# An antibody Fv against tungsten formylmethanofuran dehydrogenase

The target is a small, cysteine-rich bacterial sequence from tungsten formylmethanofuran dehydrogenase, possibly a single domain of it. Its binding site spans short helices, strands and loops, mixing hydrophobic and charged side chains.

Target sequence: MAKIIIDQERCKGCELCIPACPKHIIIMSENFNKKGYYPAEQINPEECTGCAFCALTCPDVAIEVYK

Starting Fv: VH: QVQLVQSGAEVKKPGSSVKVSCKASGGTFSFSLVSWVRQAPGQGLEWMGWILPIIGKPNYAQKFQGRVIITADESSNTAYMELNSLKSEDTAVYYCAKYDYRHDPSGGRRGSTPLGIWGQGTMVTVSS VL: DIVLTQTPLSLPVSLGDQASISCRSSQSLVKKYGGNRLHWYLQKPGQSPKLLIYKASNRASGVPDRFSGSGSGTDFTLKISRVEAEDLGVYFCSQDLYYTPATFGAGTKLELK

The predicted pose of the binder on its target:
């Protein structure tokens, strides 16, 4: 079962992971992190295929992929 | 500071193809969303498609499906747009543009800035 | 398909006037946690478009504070408090509701009377 972990404090909210996800299961979260950014979060984790496109495009190196 | 430098103007005959290049310099291209936009003389802006260069999978506006090929070569920091089966109506200036994430000097909490950096444009003239 | 309708299509002004340009969307451009996905560009003659305002109200780098954006949902406005000669050109609204560029308005030409 694939999943991702987004480091909420590393993410600076660039939004690039959203168009990168072919399953469209990444959104911006509703709460600021400690640095004042809205970080990304995964919804519907059961749909994740582990393709790692979100991690690959992340300039903040905030996303880890587990397959 | 990132700059997008496009290939030079081209004159084409109907039925031929054109391939416009867009090279990023002075910064990162790998963590970008790159879009192609055209503008016919005296007309507005028309979106054609986009690509995430590090992933290499393009997406096209429905109007251009089947005629446009958008690619990227991350190792050379260059994106390409190829338009096939040219018609006189394809006479336009073709722009590449990219999202400008985290380069807003006011900084802070805004995330990316959409299409914040534009190339100089490439004039493509289609005439018999 | 999302349609952006700009009004007016032509806006004659004198230097120093306040100018106001409207953009109306056929669908709401609000994302719950991403804000209003409506942006404004200026294209001067012979130049590439330049981003002025992103996410309805945020000025891009280097944009003077005489430019302001407002609105939410479907109705958006760009205002110039005191028009200068360098502000003349065509203004476009644009939306990226799904976090990808997709649509431009037809443009509003700001020109001298």
């Amino acid at each position: 079962m694939a999943k991702i972990i987004i480091d909420q404090e590393r993410c600076k909210g660039c939004e690039l992971c959203i168009p990168a996800c072919p399953k469209h299961i990444i959104i911006m979260s509703e709460n600021f992190n400690k640095k004042g950014y809205y970080p990304a979060e995964q919804i519907n984790p059961e749909e994740c295929t582990g393709c790692a496109f979100c991690a690959l495009t992340c300039p903040d190196v905030a996303i880890e992929v587990y397959k | 500071q990132v700059q997008l430098v496009q290939s030079g103007a081209e004159v084409k005959k109907p039925g031929s193809s054109v391939k416009v290049s867009c090279k990023a310099s002075g910064g990162t291209f790998s963590f970008s969303l790159v879009s192609w936009v055209r503008q016919a003389p005296g007309q507005g802006l028309e979106w054609m498609g986009w690509i995430l260069p590090i992933i290499g999978k393009p997406n096209y506006a429905q109007k251009f499906q089947g005629r446009v090929i958008i690619t990227a070569d991350e190792s050379s920091n260059t994106a390409y747009m190829e338009l096939n089966s040219l018609k006189s109506e394809d006479t336009a200036v073709y722009y590449c543009a990219k999202y400008d994430y985290r380069h807003d000097p006011s900084g802070g909490r805004r995330g990316s800035t959409p299409l914040g950096i534009w190339g100089q444009g490439t004039m493509v003239t289609v005439s018999s | 398909d999302i349609v952006l309708t700009q009004t007016p299509l032509s806006l004659p002004v004198s230097l120093g006037d306040q100018a106001s340009i409207s953009c109306r969307s056929s669908q709401s451009l609000v994302k719950k946690y991403g804000g209003n996905r409506l942006h404004w560009y200026l294209q001067k003659p012979g130049q590439s478009p330049k981003l002025l305002i992103y996410k309805a109200s945020n000025r891009a780098s280097g944009v003077p504070d005489r430019f302001s954006g407002s609105g939410s949902g479907t109705d958006f406005t760009l205002k110039i408090s005191r028009v200068e000669a360098e502000d003349l050109g065509v203004y476009f609204c644009s939306q990226d509701l799904y976090y990808t560029p997709a649509t431009f308005g037809a443009g509003t030409k700001l020109e001298l009377k």

None of these binders has been made or tested, so every structure and binding effect is a prediction. Each round mutates the parent sequence, the best design up to that point. Numbering is sequential along each chain; binder residues are marked VH or VL, and unmarked ones belong to the target.

## CDR-L1 and CDR-H3

Which way does affinity move with aspartate in place of VL Tyr33 and phenylalanine in place of VL Arg37? Downward, by prediction, so the parent stays. VL Tyr33 lies against Met28, Ser29 and Glu30, hydrogen-bonding to the glutamate. Aspartate keeps only Met28 and brings like charge near Glu30, while phenylalanine cannot replace the arginine's salt bridge to Glu15. Either loss could matter.

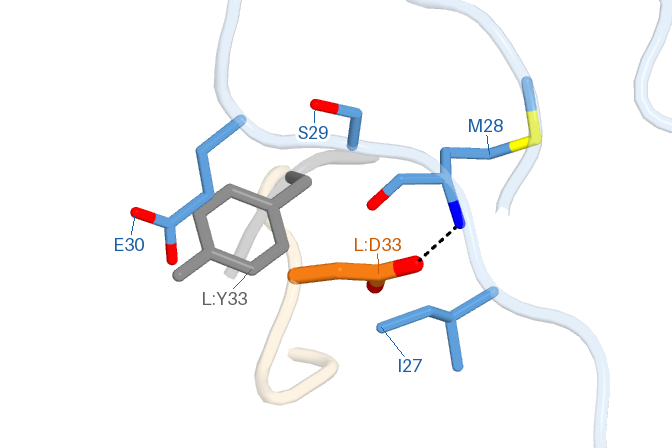
Aspartate in place of VL Tyr33 near Met28, Ser29 and Glu30, with the old side chain gray, the new one orange and target residues blue. These views use one predicted model apiece and draw its polar contacts as dashes; the description keeps to bonds found in a majority of the models.

Do leucine in place of VH Arg109 and arginine in place of VL Gly35 reduce affinity? No, predicted affinity rises, and both enter the parent sequence. VH Arg109 only grazes Gly36 and Tyr37, whereas leucine rests on Pro59, a suitably nonpolar partner. VL Arg35 finds no lasting contact. The pose also shifts, letting VH Asp104 form a salt bridge with Lys12, so the gain may be partly indirect.

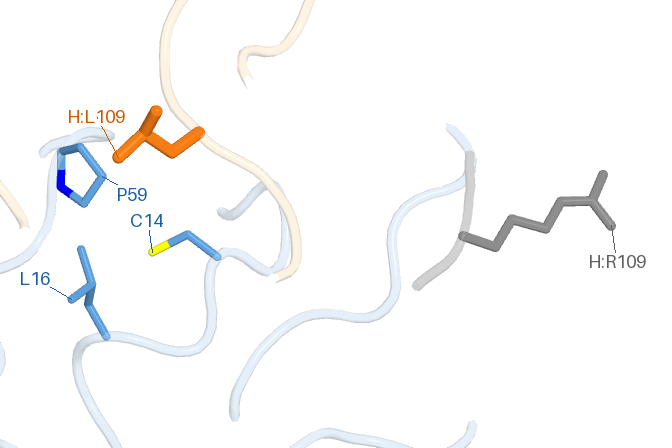
Leucine in place of VH Arg109 near Cys14, Leu16 and Pro59, with the old binder laid onto the new pose.

Do arginine in place of VH Ser32 and methionine in place of VH Gly111 make a stronger binder, a weaker one, or neither? A weaker one in the model. Arginine leans on Leu16, which serine hardly reaches, and methionine trades glycine's backbone hydrogen bond to Gly13 for packing on Cys14 and Glu15. But VH Phe31 leaves Thr57 and Pro59, suggesting that the added bulk disturbs the existing fit.

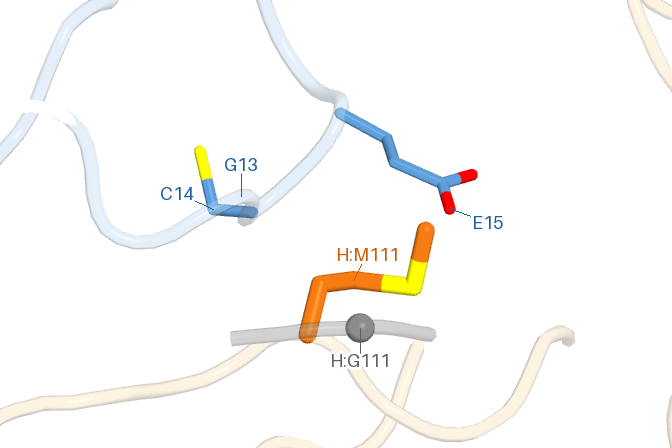
Methionine in place of VH Gly111, with Gly13, Cys14 and Glu15.

What do arginine in place of VH Asp100 and glycine in place of VH Arg110 do to binding? They are predicted to strengthen it, and both are kept. Neither new residue holds the target, and of the old pair only VH Arg110 even brushes it. The loop seems to reorganize: VH Asp104 releases Lys12, VH Arg102 hydrogen-bonds to that lysine's backbone, and VH His103 settles on Cys14 and Pro59.

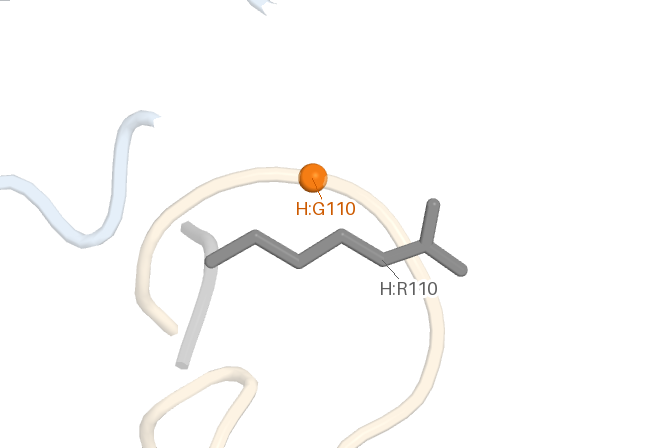
Glycine in place of VH Arg110, with the old binder laid onto the new pose and no target residue close enough to draw.

## CDR-H2, CDR-H3 and the VL loops

Where does affinity go with valine in place of VH Ile55 and isoleucine in place of VH Arg102? It likely drops. The shorter valine keeps Phe53 but loses Ala20. Isoleucine, with no side-chain hydrogen-bond donor, gives up the arginine's bond to the Lys12 backbone and its packing on Lys12 and Tyr37. The pose shifts, and VH Ser112 loses its hydrogen bonds to Glu15.

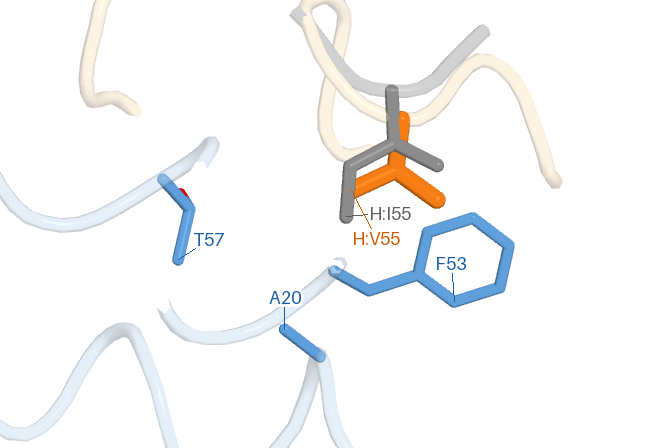
Valine in place of VH Ile55, with Ala20, Phe53 and Thr57.

Is affinity reduced by glutamine in place of VH Gly110 and histidine in place of VL Tyr99? No, the computed affinity is about the same, and the parent stays. Glutamine, like glycine, makes no steady contact. Histidine sits on Glu15 and Ile18 as tyrosine does, so a smaller ring appears adequate here.

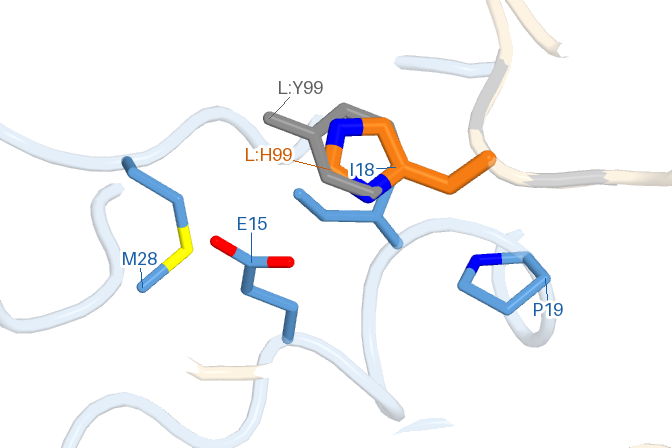
Histidine in place of VL Tyr99, with Glu15, Ile18, Pro19 and Met28.

With histidine in place of VH Leu109 and tyrosine in place of VL Lys31, is the binder stronger, weaker or unchanged? Stronger, by prediction, and this becomes the parent sequence. Neither outgoing residue has a steady contact in the parent. Histidine merely grazes Tyr37, but tyrosine packs against Ile18 and Ile27 and hydrogen-bonds to the Ile26 backbone, a natural fit for a ring tipped with a hydroxyl. VL Lys32 and VL Tyr33 join it on Ile27, although VL Arg37 loses its salt bridge to Glu15.

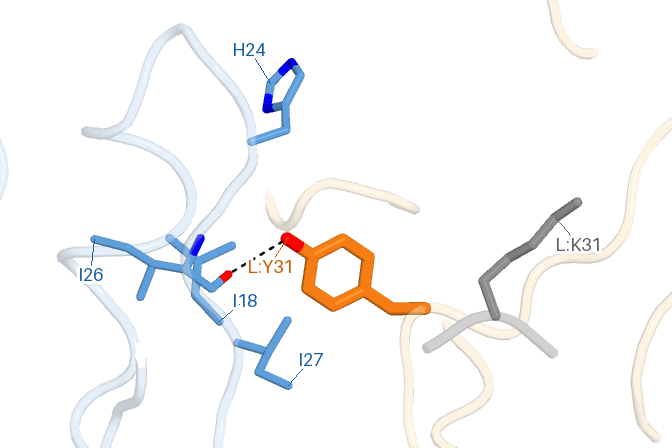
Tyrosine in place of VL Lys31, with Ile18, His24, Ile26 and Ile27.

## The helical face and the neighboring loops

What happens to binding with phenylalanine in place of VH Leu52 and tyrosine in place of VL Thr100? Modelled binding weakens sharply. Phenylalanine keeps leucine's partners, Leu16 and Ala20, and adds Pro19 and Thr57, but tyrosine all but loses threonine's contact with Pro19. Farther away, VH His103 leaves Cys14 and VL Tyr31 loses its hydrogen bond. The larger rings may keep the rest of the Fv from seating properly.

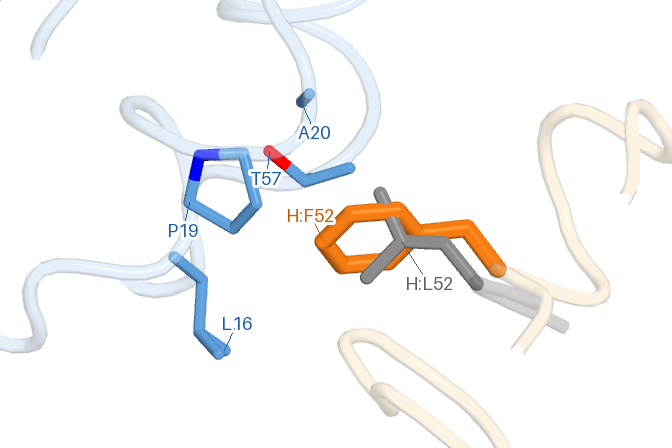
Phenylalanine in place of VH Leu52, with Leu16, Pro19, Ala20 and Thr57.

In which direction do lysine in place of VH Leu52 and tryptophan in place of VL Tyr31 shift affinity? Steeply downward in the prediction. No reliable pose emerges, so the new contacts are unknown. Plausibly, a charge is unwelcome beside Leu16 and Ala20, and tryptophan cannot reproduce tyrosine's bond to the Ile26 backbone.

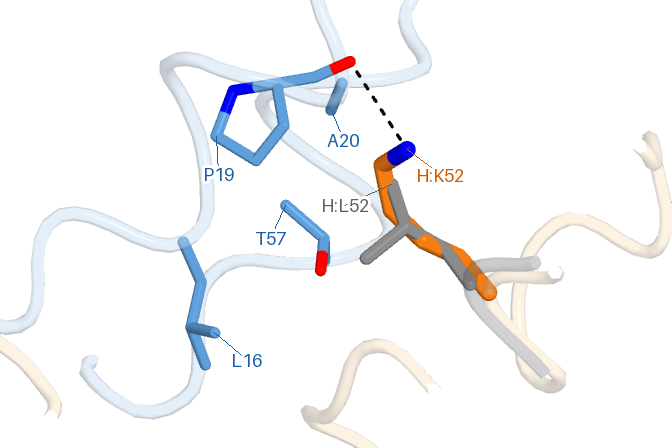
Lysine in place of VH Leu52, with Leu16, Pro19, Ala20 and Thr57.

Do phenylalanine in place of VH Tyr101 and valine in place of VH Arg102 lower affinity? Yes, predicted affinity falls a long way. Phenylalanine retains Leu16 and adds Cys14, but valine loses the arginine's whole hold on Lys12 and Tyr37. As with isoleucine earlier, a short, branched side chain seems a poor substitute. VL Arg37 and VL Lys55 gain salt bridges to Glu15 without rescuing the design.

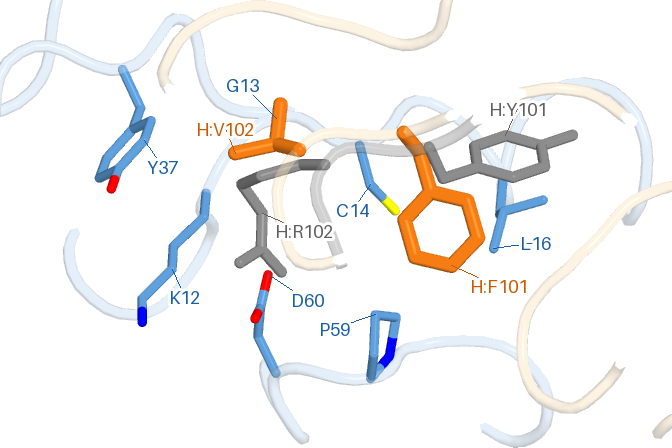
Valine in place of VH Arg102 and phenylalanine in place of VH Tyr101, with Lys12, Cys14, Leu16, Tyr37 and Pro59.

How would you class phenylalanine in place of VH Tyr101 together with valine in place of VL Lys32: stronger, weaker or no change? Weaker, the model says. Both keep their partners, Leu16 and Ile27 respectively, so their own contacts do not explain it. Elsewhere VH His103 leaves Cys14 and VH Ser112 loses its backbone bond to Glu15. The decline is smaller than in the previous round, consistent with VH Arg102 mattering.

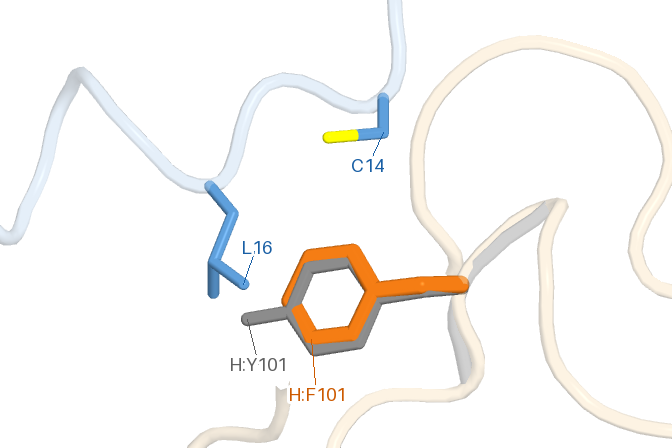
Phenylalanine in place of VH Tyr101, with Cys14 and Leu16.

What do aspartate in place of VH Ser32 and lysine in place of VL Tyr98 do to binding? They are expected to weaken it greatly. Aspartate, like serine, scarcely touches Leu16, yet it puts a charge near that hydrophobic residue. Lysine loses the tyrosine ring's contact with His24. In CDR-H3, VH Arg102 also lets go of Lys12, so the damage appears to spread.

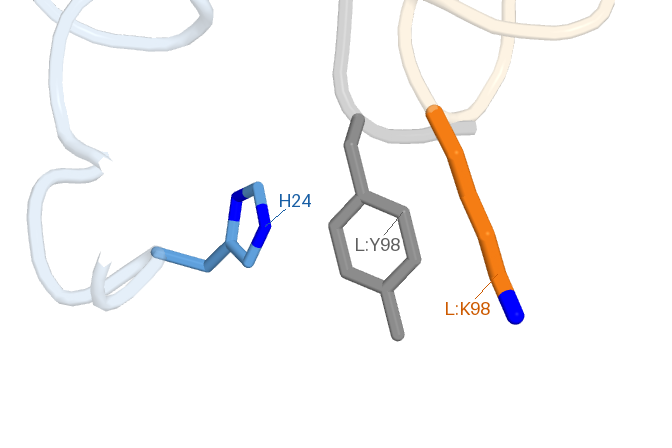
Lysine in place of VL Tyr98, with His24.

## CDR-H1, CDR-H2 and the VL contacts

Which way do valine in place of VH Leu52 and serine in place of VL Tyr31 push affinity? Likely down. Valine still reaches Leu16 but not Ala20. Serine has a hydroxyl but apparently lacks the reach, losing tyrosine's contacts with Ile18, Ile26 and Ile27. VL Lys32 also slips off Ile27.

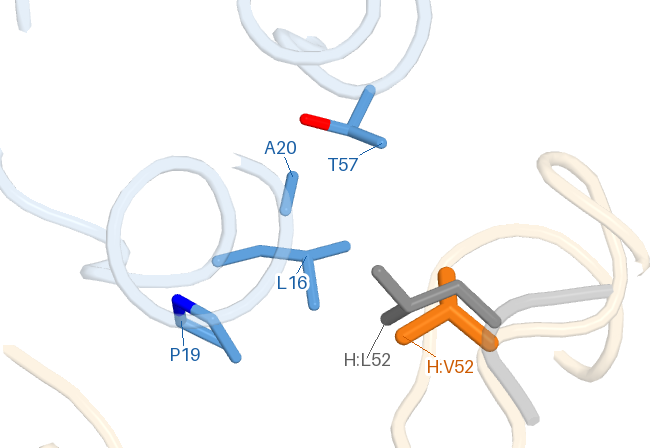
Valine in place of VH Leu52, with Leu16, Pro19, Ala20 and Thr57.

Does affinity suffer with leucine in place of VH Phe31 and proline in place of VH Leu52? Yes, severely by prediction, and the complex cannot be modelled with confidence. In the parent, the phenylalanine covers Thr57, Cys58 and Pro59, while VH Leu52 covers Leu16 and Ala20. Leucine may poorly mimic the flat ring, and proline may distort CDR-H2.

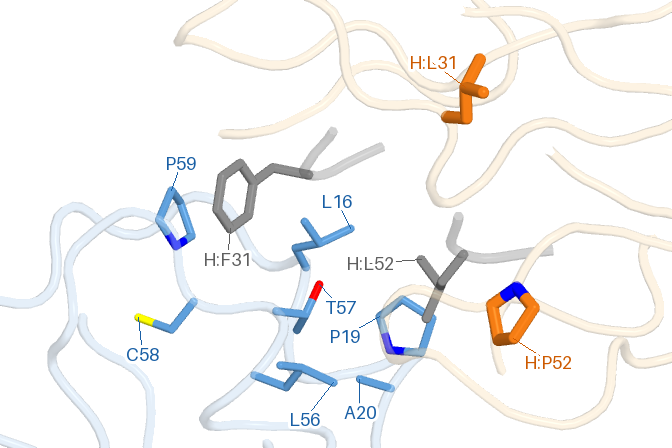
Leucine in place of VH Phe31 and proline in place of VH Leu52 near Leu16, Ala20, Thr57 and Pro59, with the variant laid onto the earlier design's pose.

Do tyrosine in place of VH His109 and lysine in place of VL Tyr31 give a stronger, weaker or unchanged binder? A weaker one, as computed. The new tyrosine loses only histidine's glancing touch on Tyr37, whereas the restored lysine abandons Ile18, Ile26 and Ile27. VL Tyr33 also leaves Ser29 and Glu30. This suggests that VL Tyr31 steadies its loop, though the paired mutations leave that unproven.

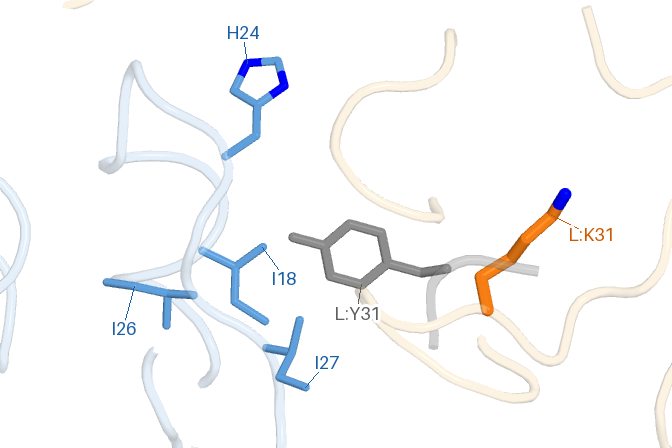
Lysine in place of VL Tyr31, with Ile18, His24, Ile26 and Ile27.

How does binding respond to asparagine in place of VH Leu52 and lysine in place of VL Arg35? It is predicted to weaken. Asparagine exchanges nonpolar packing on Leu16 and Ala20 for a hydrogen bond to Thr57. In this parent, VL Arg35 rests on Met28 and hydrogen-bonds to the Met28 and Ser29 backbone. Lysine keeps none of that, suggesting that arginine's broad guanidinium group offers more than charge.

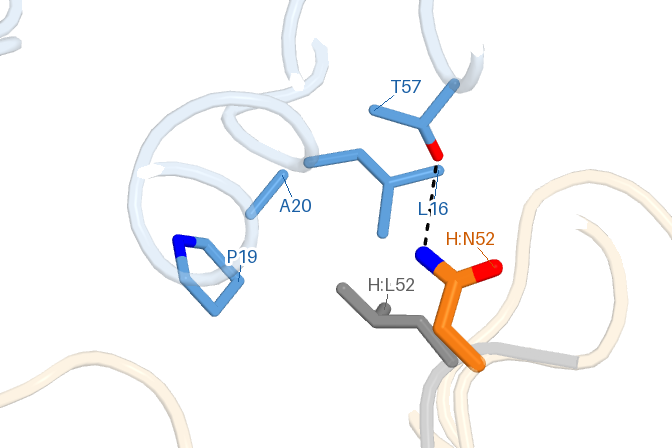
Asparagine in place of VH Leu52, with Leu16, Pro19, Ala20 and Thr57.

Where do arginine in place of VH Phe31 and isoleucine in place of VL Tyr98 take affinity? Far lower, by prediction. Arginine keeps Thr57 and Pro59 and bonds to the Leu56 backbone, but loses Cys58. Isoleucine trades His24 for Ile18 and Pro19. Meanwhile VH Arg102 releases Lys12 and VH Tyr101 leaves Leu16, so the new contacts seem to come at the cost of the CDR-H3 fit.

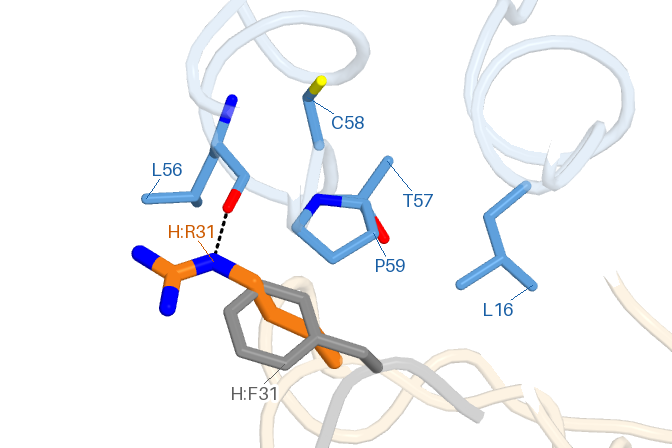
Arginine in place of VH Phe31, with Leu56, Thr57, Cys58 and Pro59.

## The whole interface

The best design comes from round seven, with a confidently modelled interface and far stronger predicted binding than the start. It carries the mutations to VH Arg100, VH His109, VH Gly110, VL Tyr31 and VL Arg35.

Final Fv: VH: QVQLVQSGAEVKKPGSSVKVSCKASGGTFSFSLVSWVRQAPGQGLEWMGWILPIIGKPNYAQKFQGRVIITADESSNTAYMELNSLKSEDTAVYYCAKYRYRHDPSGGHGGSTPLGIWGQGTMVTVSS VL: DIVLTQTPLSLPVSLGDQASISCRSSQSLVYKYGRNRLHWYLQKPGQSPKLLIYKASNRASGVPDRFSGSGSGTDFTLKISRVEAEDLGVYFCSQDLYYTPATFGAGTKLELK

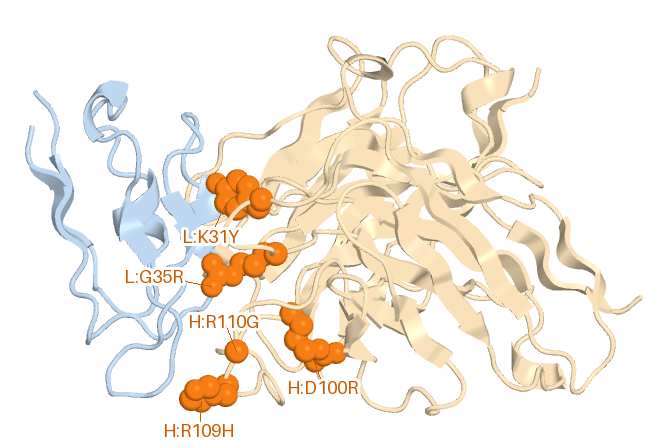
The final complex, with the target pale blue, the binder pale orange and side chains that differ from the start as orange spheres.

What does this target want? Because mutations come in pairs, each position's share is an inference. On the helical face, the predictions favor hydrophobic side chains that fit closely: VH Phe31 over Thr57, Cys58 and Pro59, VH Leu52 on Leu16 and Ala20, and VH Ile55 on Ala20 and Phe53. VH Leu33, VH Trp50 and VL Thr100 surround Pro19.

Around that face, they favor side chains that both pack and hydrogen-bond to the target's backbone: VH Arg102 at Lys12, VL Tyr31 at Ile26 and Ile27, and VL Arg35 at Met28 and Ser29. Rings suit VH Tyr101 on Leu16, VH His103 on Cys14 and Pro59, VL Tyr33 beside Glu30 and VL Tyr98 on His24, while VH Ser112 supplies hydrogen bonds to Glu15. VH position 110 and VL position 99 appear more forgiving.

The predictions argue against changing the size or polarity of VH Leu52, shortening VH Arg102, placing a charge at VH position 32, or replacing VH Phe31, VL Tyr31 or VL Tyr98. Nor do they reward salt bridges to Glu15 gained at the expense of packing and backbone hydrogen bonds.